Single changes to a nanobody against a bacterial DUF960 family protein

Target, a bacterial DUF960 family protein or one domain of it: MFLWECVERMPAPKDYLQVFDLEQVGCMQSITHRSEEPEYRRVYLLPSDSPITEKLYIIDNGDHSTMLLASEY

Starting nanobody (VHH), 115 residues: QVQLVESGGGLVQAGGSLRLSCAASGFTEDYYVLYWYRQAPGKEREWVAAISWEGDNTEYADSVKGRFTISRDNAKNTVYLQMNSLKPEDTAVYYCYVTGEEDYWGQGTQVTVSA

Predicted complex (target, then binder):
Amino acid sequence: MFLWECVERMPAPKDYLQVFDLEQVGCMQSITHRSEEPEYRRVYLLPSDSPITEKLYIIDNGDHSTMLLASEY
Amino acid sequence: QVQLVESGGGLVQAGGSLRLSCAASGFTEDYYVLYWYRQAPGKEREWVAAISWEGDNTEYADSVKGRFTISRDNAKNTVYLQMNSLKPEDTAVYYCYVTGEEDYWGQGTQVTVSA
């Protein structure tokens, strides 16, 4: 939910690939949202019931977008 | 060029207080999280506290909860670490840190807590 909203908040034009680095910080979730072209970076610190350490992608496939783990790409 | 400058360190007796400051400049983006880390001699650098861009979300390492308070003043681009009830175990060089495409670290400020 939140990661999709991060992409929606970006100004156009957007890179087709959005990268999310997720880190656990105590009981909080740190989320780094970044892309390369154009360059974009924002870092969030949010409450989470289950914070995780992962790297995720959101990829624009044209007619919809797909979220994957970096290990699945 | 991003710069992080810590200040406020010094020598204090156990039970005392210090307030550290981290002045941030050179950022072109909003919405970054600022962290405090510390490193005691012979030990690895350890996380101490974190604060969100808006200042409304904070988190602390268990060893400092209830004694340290992180805050920020975005009008001054400055983050503070209020350290109360200091113990000799808190002796370390304290660093502020922001993650970016590169990791940005300050130069550190020494805190020494004597018995």

The target site comprised strand residues Val25, Met28, Ser30 and Tyr40 through Pro47, with loop residues Gly26, Cys27 and Glu39. Numbering is sequential along each chain and follows no antibody scheme. Every structure here, and every gain, loss or tie, was computed rather than measured. Each variant carried one change from the parent, meaning the best design at that point.

The first variant changed binder Glu101 to Asp in CDR3, and it was predicted to bind about the same as the parent. The side chain became shorter but stayed acidic. Neither this variant nor the starting design could be placed reliably on the target, and Glu101 stayed.

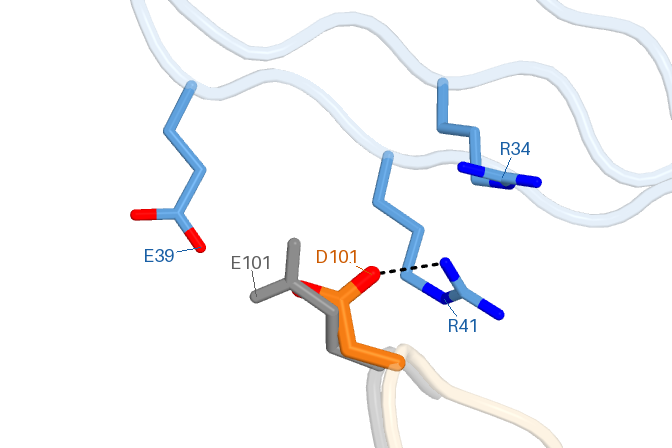
Glu101 to Asp, with the old side chain gray, the new one orange, and target Arg34, Glu39 and Arg41 blue. Here and below, any dashes link polar atoms that lie close in one sampled model; the description keeps to bonds found in a majority of the models.

For Ser52 to Asp in CDR2, the computed outcome was negative for binding. A small hydroxyl group gave way to a charged carboxylate, but with the binding position still uncertain, no contact explained the loss. The change was dropped.

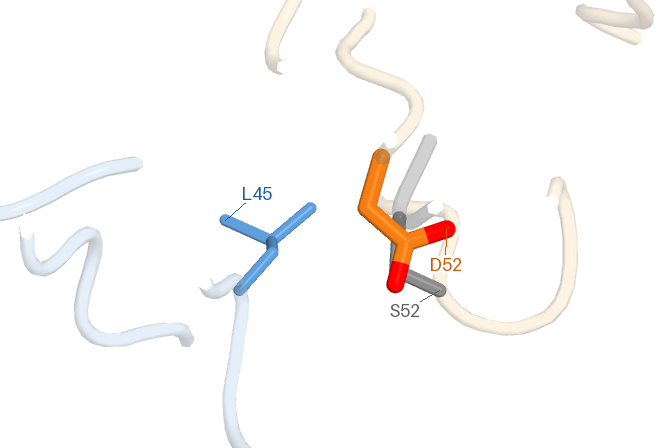
Ser52 to Asp, shown with target Leu45.

In the model, Val33 to Ile in CDR1 appeared to leave the nanobody worse at binding. Isoleucine added one carbon to a branched hydrophobic side chain. Neither structure was dependable enough to show why that mattered, and Val33 was retained.

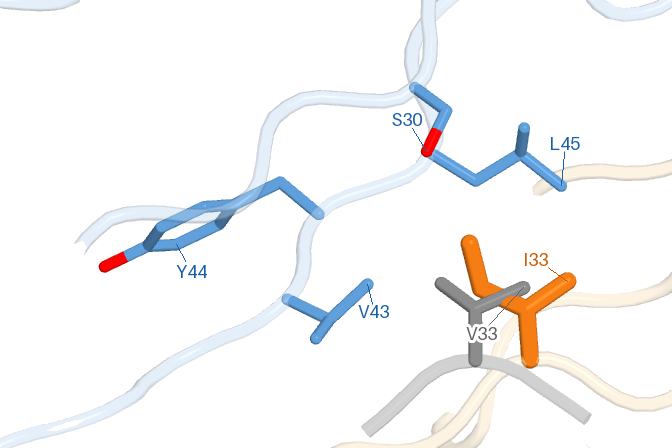
Val33 to Ile, with target Ser30, Val43, Tyr44 and Leu45.

With Thr99 to Leu in CDR3, the prediction was that the variant bound the target worse. The change traded a small polar side chain for a larger hydrophobic one, again without trustworthy contacts to interpret. The starting design remained the parent.

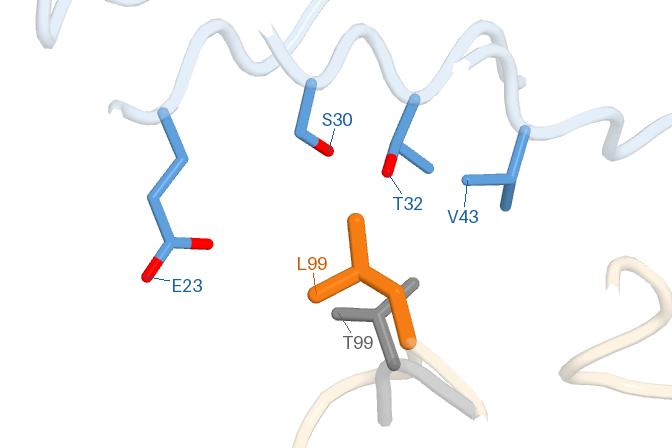
Thr99 to Leu, the old binder laid onto the new pose, with target Glu23, Ser30, Thr32 and Val43.

Tyr32 to Trp in CDR1 was evaluated next, and this binder was predicted to bind more strongly than the parent. The nanobody now took a defined position, with the backbone of Trp32 hydrogen-bonded to the backbone of target Val43. Since that bond did not involve the ring, the larger aromatic may have helped indirectly, by settling CDR1 against the target strand. This variant became the parent.

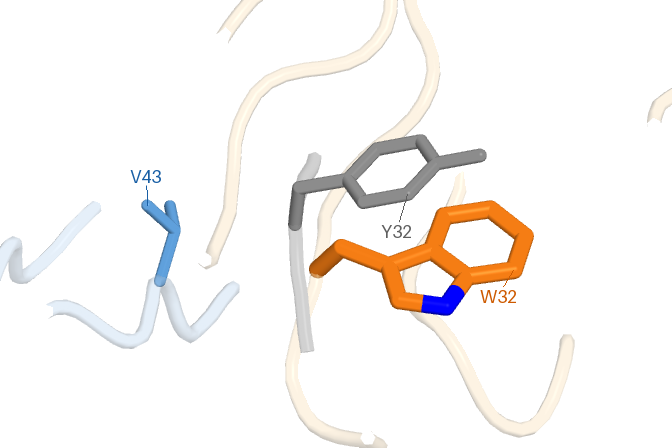
Tyr32 to Trp, shown with target Val43.

Gly100 to Tyr in CDR3 greatly weakened predicted binding. The parent's Gly100 backbone had hydrogen-bonded to target Arg41, whereas the variant had no reliable placement. A bulky ring probably could not be accommodated where the loop ran so close to the target. Glycine stayed.

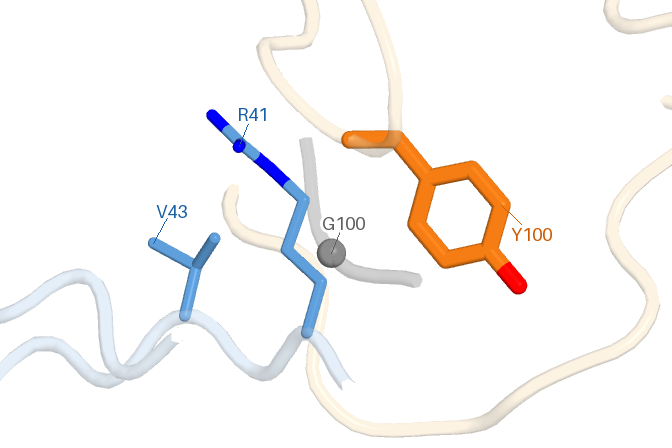
Gly100 to Tyr, with target Arg41 and Val43.

Against the parent, the Glu59 to Ile variant in CDR2 was expected to bind far more weakly. Glu59 had rested against target Gly26, Cys27 and Met28 and hydrogen-bonded to the Cys27 backbone. An isoleucine side chain cannot make that bond, which may explain why the nanobody lost its defined position. The change was discarded.

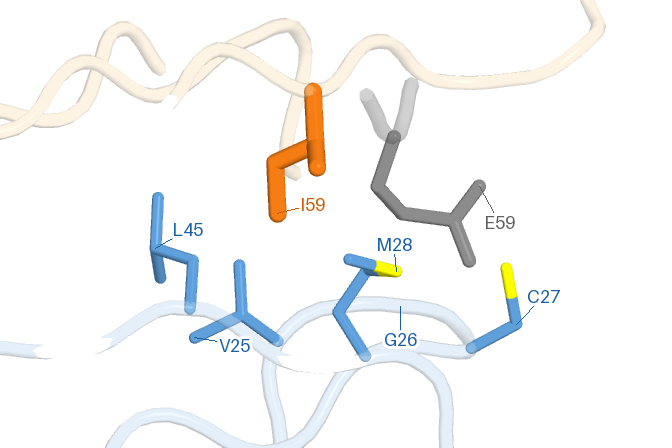
Glu59 to Ile, with target Val25, Gly26, Cys27, Met28 and Leu45.

Thr99 to Leu was computed again, now with Trp32 present, and the outcome was strongly negative for binding. In this parent, Thr99 hydrogen-bonded to target Arg41 and lay against target Val43. With leucine, the arrangement of the complex became uncertain, suggesting that a bulky, wholly nonpolar group suited the spot beside the arginine poorly. Thr99 was kept.

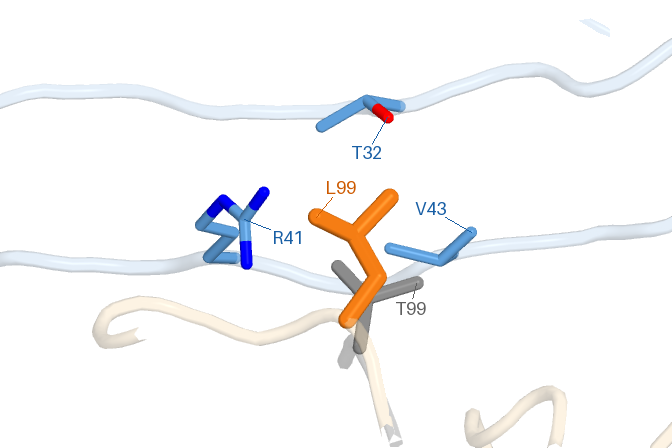
Thr99 to Leu, the variant laid onto the earlier design's pose, with target Thr32, Arg41 and Val43.

As modelled, Asn57 to Tyr in CDR2 left the binder much worse at binding. Asn57 had contacted target Met28 and hydrogen-bonded to the backbone of target Leu45, and the variant could not be docked with confidence. The compact amide probably reached that backbone in a way the long aromatic side chain could not. Asn57 stayed.

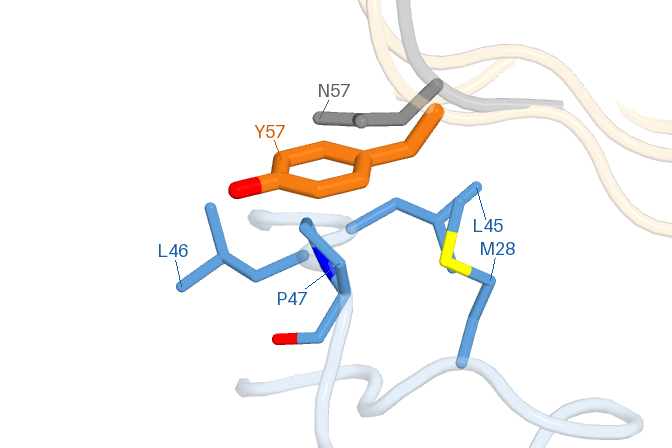
Asn57 to Tyr, the variant laid onto the earlier design's pose, with target Met28, Leu45, Leu46 and Pro47.

For Glu101 to Phe in CDR3, the prediction was better binding. Glu101 had only grazed target Arg41 and Arg42, while Phe101 lay against target Glu39. Binder Asn57 also gained contact with target Leu45, although binder Glu29 lost its salt bridge with target Arg42 and binder Tyr31 lost contact with target Arg9. The ring plausibly offered a broader packing surface while removing a negative charge near Glu39. Phe101 was carried forward with Trp32.

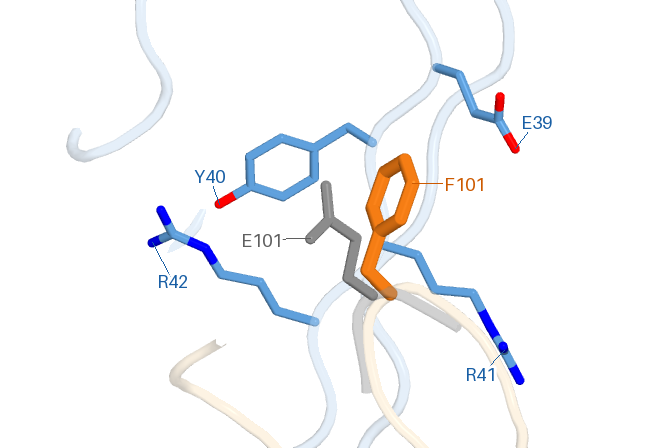
Glu101 to Phe, with target Glu39, Tyr40, Arg41 and Arg42.

On evaluation, Thr99 to Gln in CDR3 was predicted to bind about as strongly as the parent. Glutamine kept the contact with target Val43 but lost the hydrogen bond to target Arg41, and binder Phe101 gained contact with target Tyr40. That hydrogen bond therefore seemed dispensable here, and the contrast with leucine suggested that polarity or shape mattered more. The parent was unchanged.

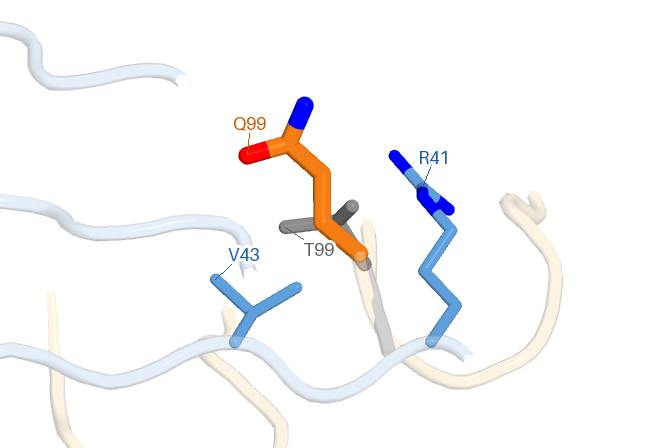
Thr99 to Gln, with target Arg41 and Val43.

Ser52 to Asp, repeated in this parent, had essentially no effect on computed binding. Either side chain only brushed target Leu45, so this CDR2 position had little contact to gain or lose. Ser52 was retained.

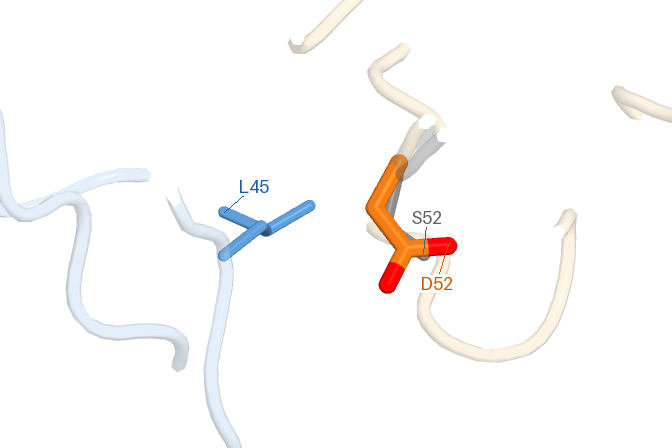
Ser52 to Asp, drawn with target Leu45.

Compared with the parent, the Gly55 to Asn variant in CDR2 was predicted to bind more weakly. Gly55 had made no consistent contact, and asparagine merely skimmed target Leu45 and Leu46. Binder Ser52 gained contact with Leu45, but binder Asn57 lost it, and binder Val33 parted from target Tyr44. Replacing the flexible glycine may have shifted the loop and its neighbours. The change was dropped.

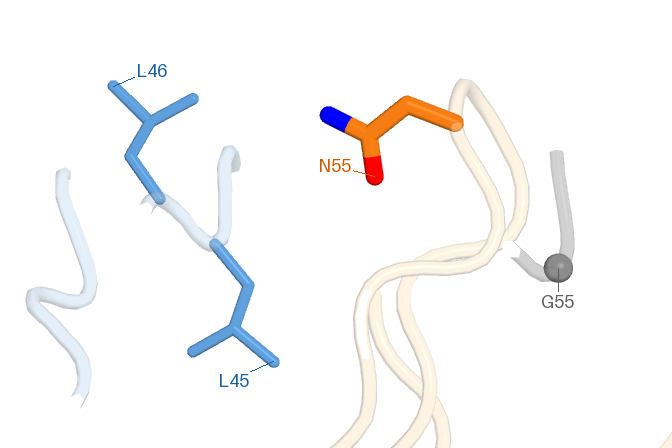
Gly55 to Asn, the old binder laid onto the new pose, with target Leu45 and Leu46.

The computed outcome of Glu102 to Arg in CDR3 was positive for binding. Glu102 had scarcely reached target Arg41, whereas Arg102 formed a salt bridge with target Glu39. Binder Phe101 also came to rest against target Tyr40. The charge reversal likely helped by giving the acidic target residue a complementary partner. Arg102 joined Trp32 and Phe101 in the parent.

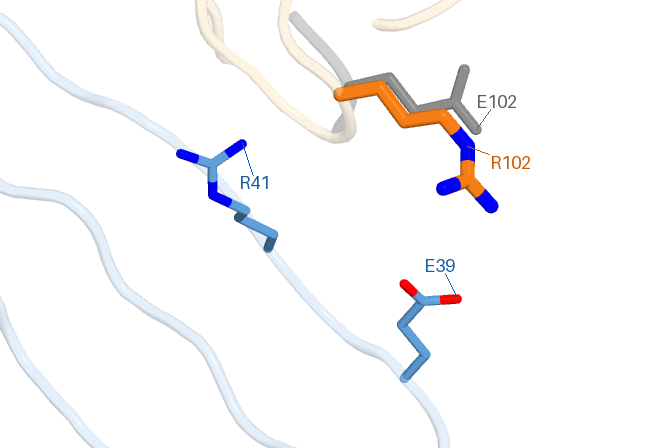
Glu102 to Arg, with target Glu39 and Arg41.

Modelled with Arg102 present, Ser52 to Asp appeared to leave the binder no better or worse at binding. Contact with target Leu45 remained marginal, and binder Asn57 lost its contact with target Pro47 at no evident cost. Serine stayed.

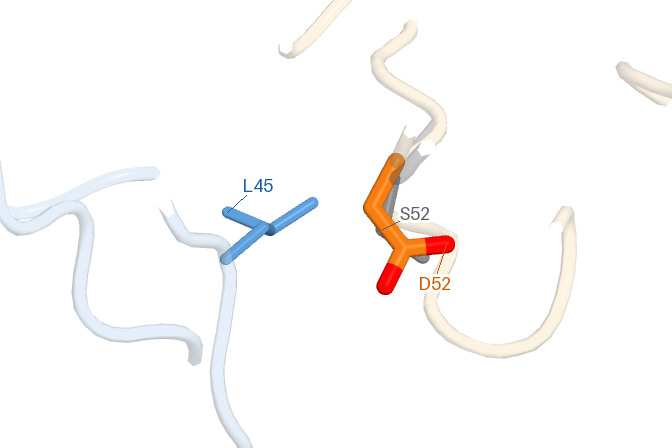
Ser52 to Asp, together with target Leu45.

With Gly100 to Ala in CDR3, the variant was expected to bind the target far worse. The backbone hydrogen bond to target Arg41 survived. Binder Trp32 regained a backbone bond with target Val43 that the parent by then lacked, while binder Glu59 lost contact with target Val25. These shifts did not explain so large a loss. Taken with the tyrosine variant, the result suggested that the position needed glycine's small size or backbone freedom, and Gly100 was kept.

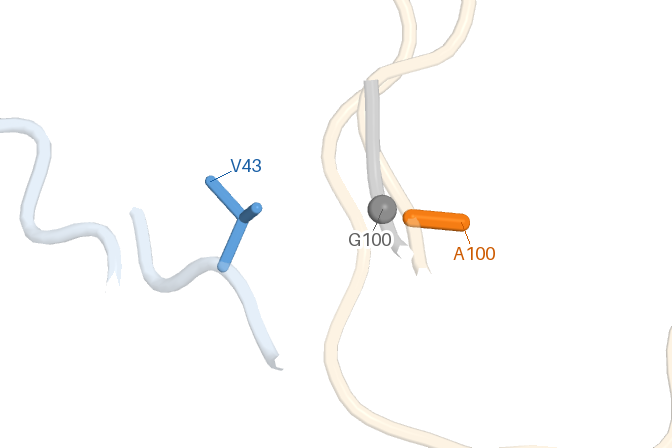
Gly100 to Ala, shown with target Val43.

Val33 to Leu in CDR1 was evaluated, and this binder was predicted to bind more weakly than the parent. Valine had nestled against target Val43, Tyr44 and Leu45, and leucine lost the Tyr44 contact. Since isoleucine had also fared worse, this hydrophobic patch seemed to fit the smaller side chain best. Val33 stayed.

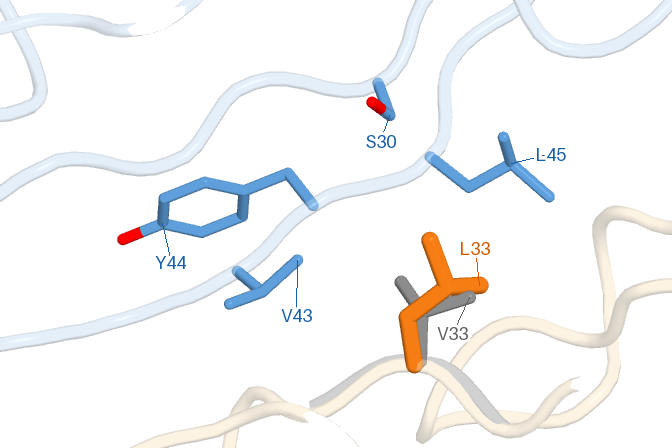
Val33 to Leu, with target Ser30, Val43, Tyr44 and Leu45.

Asp56 to Gly in CDR2 had no appreciable effect on predicted binding. Neither residue made lasting contact with the target, so the acidic side chain probably contributed little. Binder Asn57 again lost contact with target Pro47, and the change was not carried forward.

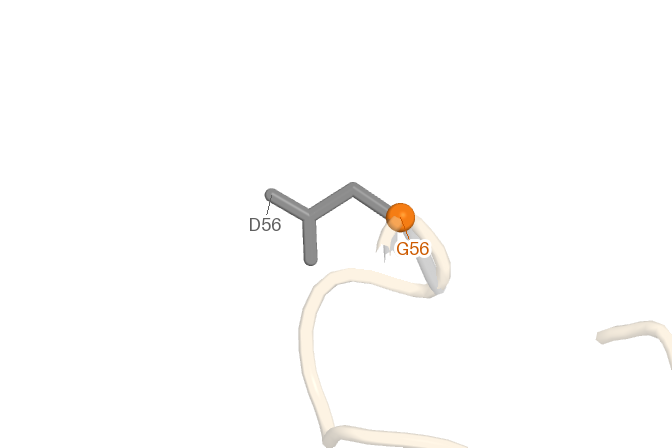
Asp56 to Gly, with no target residue close enough to be drawn.

Set against the parent, the Tyr31 to Leu variant in CDR1 was computed to bind far more weakly. Tyr31 had lain against target Arg42 and Tyr44, with its backbone hydrogen-bonded to that of target Val43. Leucine kept only a glancing contact with Arg42. Farther away, binder Glu59 lost target Val25 and binder Phe101 lost target Tyr40. The flat aromatic ring probably held CDR1 in register with the strand and so steadied the wider interface. Tyr31 was retained.

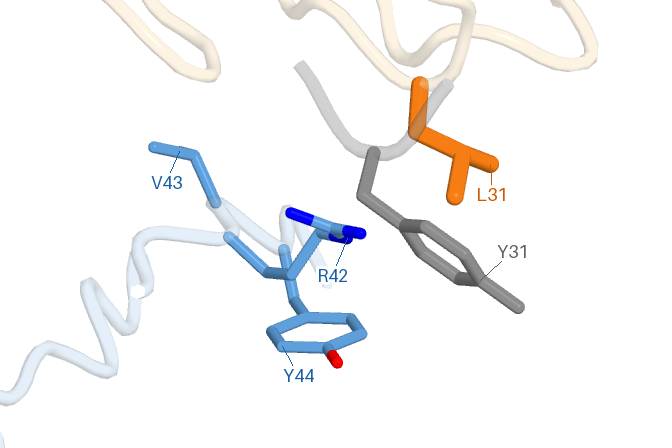
Tyr31 to Leu, with target Arg42, Val43 and Tyr44.

The best design overall carried Tyr32 to Trp, Glu101 to Phe and Glu102 to Arg. It was predicted to bind far better than the starting nanobody, with moderate confidence in the modelled interface.

Final sequence: QVQLVESGGGLVQAGGSLRLSCAASGFTEDYWVLYWYRQAPGKEREWVAAISWEGDNTEYADSVKGRFTISRDNAKNTVYLQMNSLKPEDTAVYYCYVTGFRDYWGQGTQVTVSA

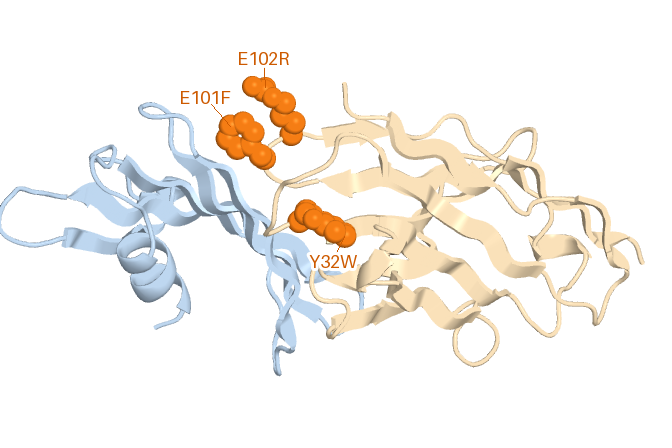
The whole final complex, with the target pale blue, the binder pale orange, and side chains that differ from the start as orange spheres.

The predictions favored a binder that followed the target strand from Arg41 to Leu45, combining backbone hydrogen bonds with closely fitted side chains. In CDR1, that meant an aromatic Tyr31 against target Arg42 and Tyr44, Trp at position 32, and a compact hydrophobic Val33. In the final model, Tyr31 supplied the backbone bond to target Val43. In CDR2, the polar Asn57 and Glu59 were favored, bonding to the target backbone at Leu45 and Cys27 respectively. Binder Tyr35 and framework Trp47 covered target Val25, though neither was varied.

In CDR3, the predictions favored a polar Thr or Gln at position 99 and glycine at 100. They also favored an aromatic Phe101 against target Glu39 and Tyr40, and a positive Arg102 paired with Glu39. Binder Asp103, never varied, added a salt bridge with target Arg41. Changes at binder positions 52 and 56 offered no predicted gain. The predictions argued against replacing Gly100 or Gly55, enlarging Val33, removing the ring of Tyr31, or putting bulky, largely hydrophobic side chains at positions 57, 59 and 99.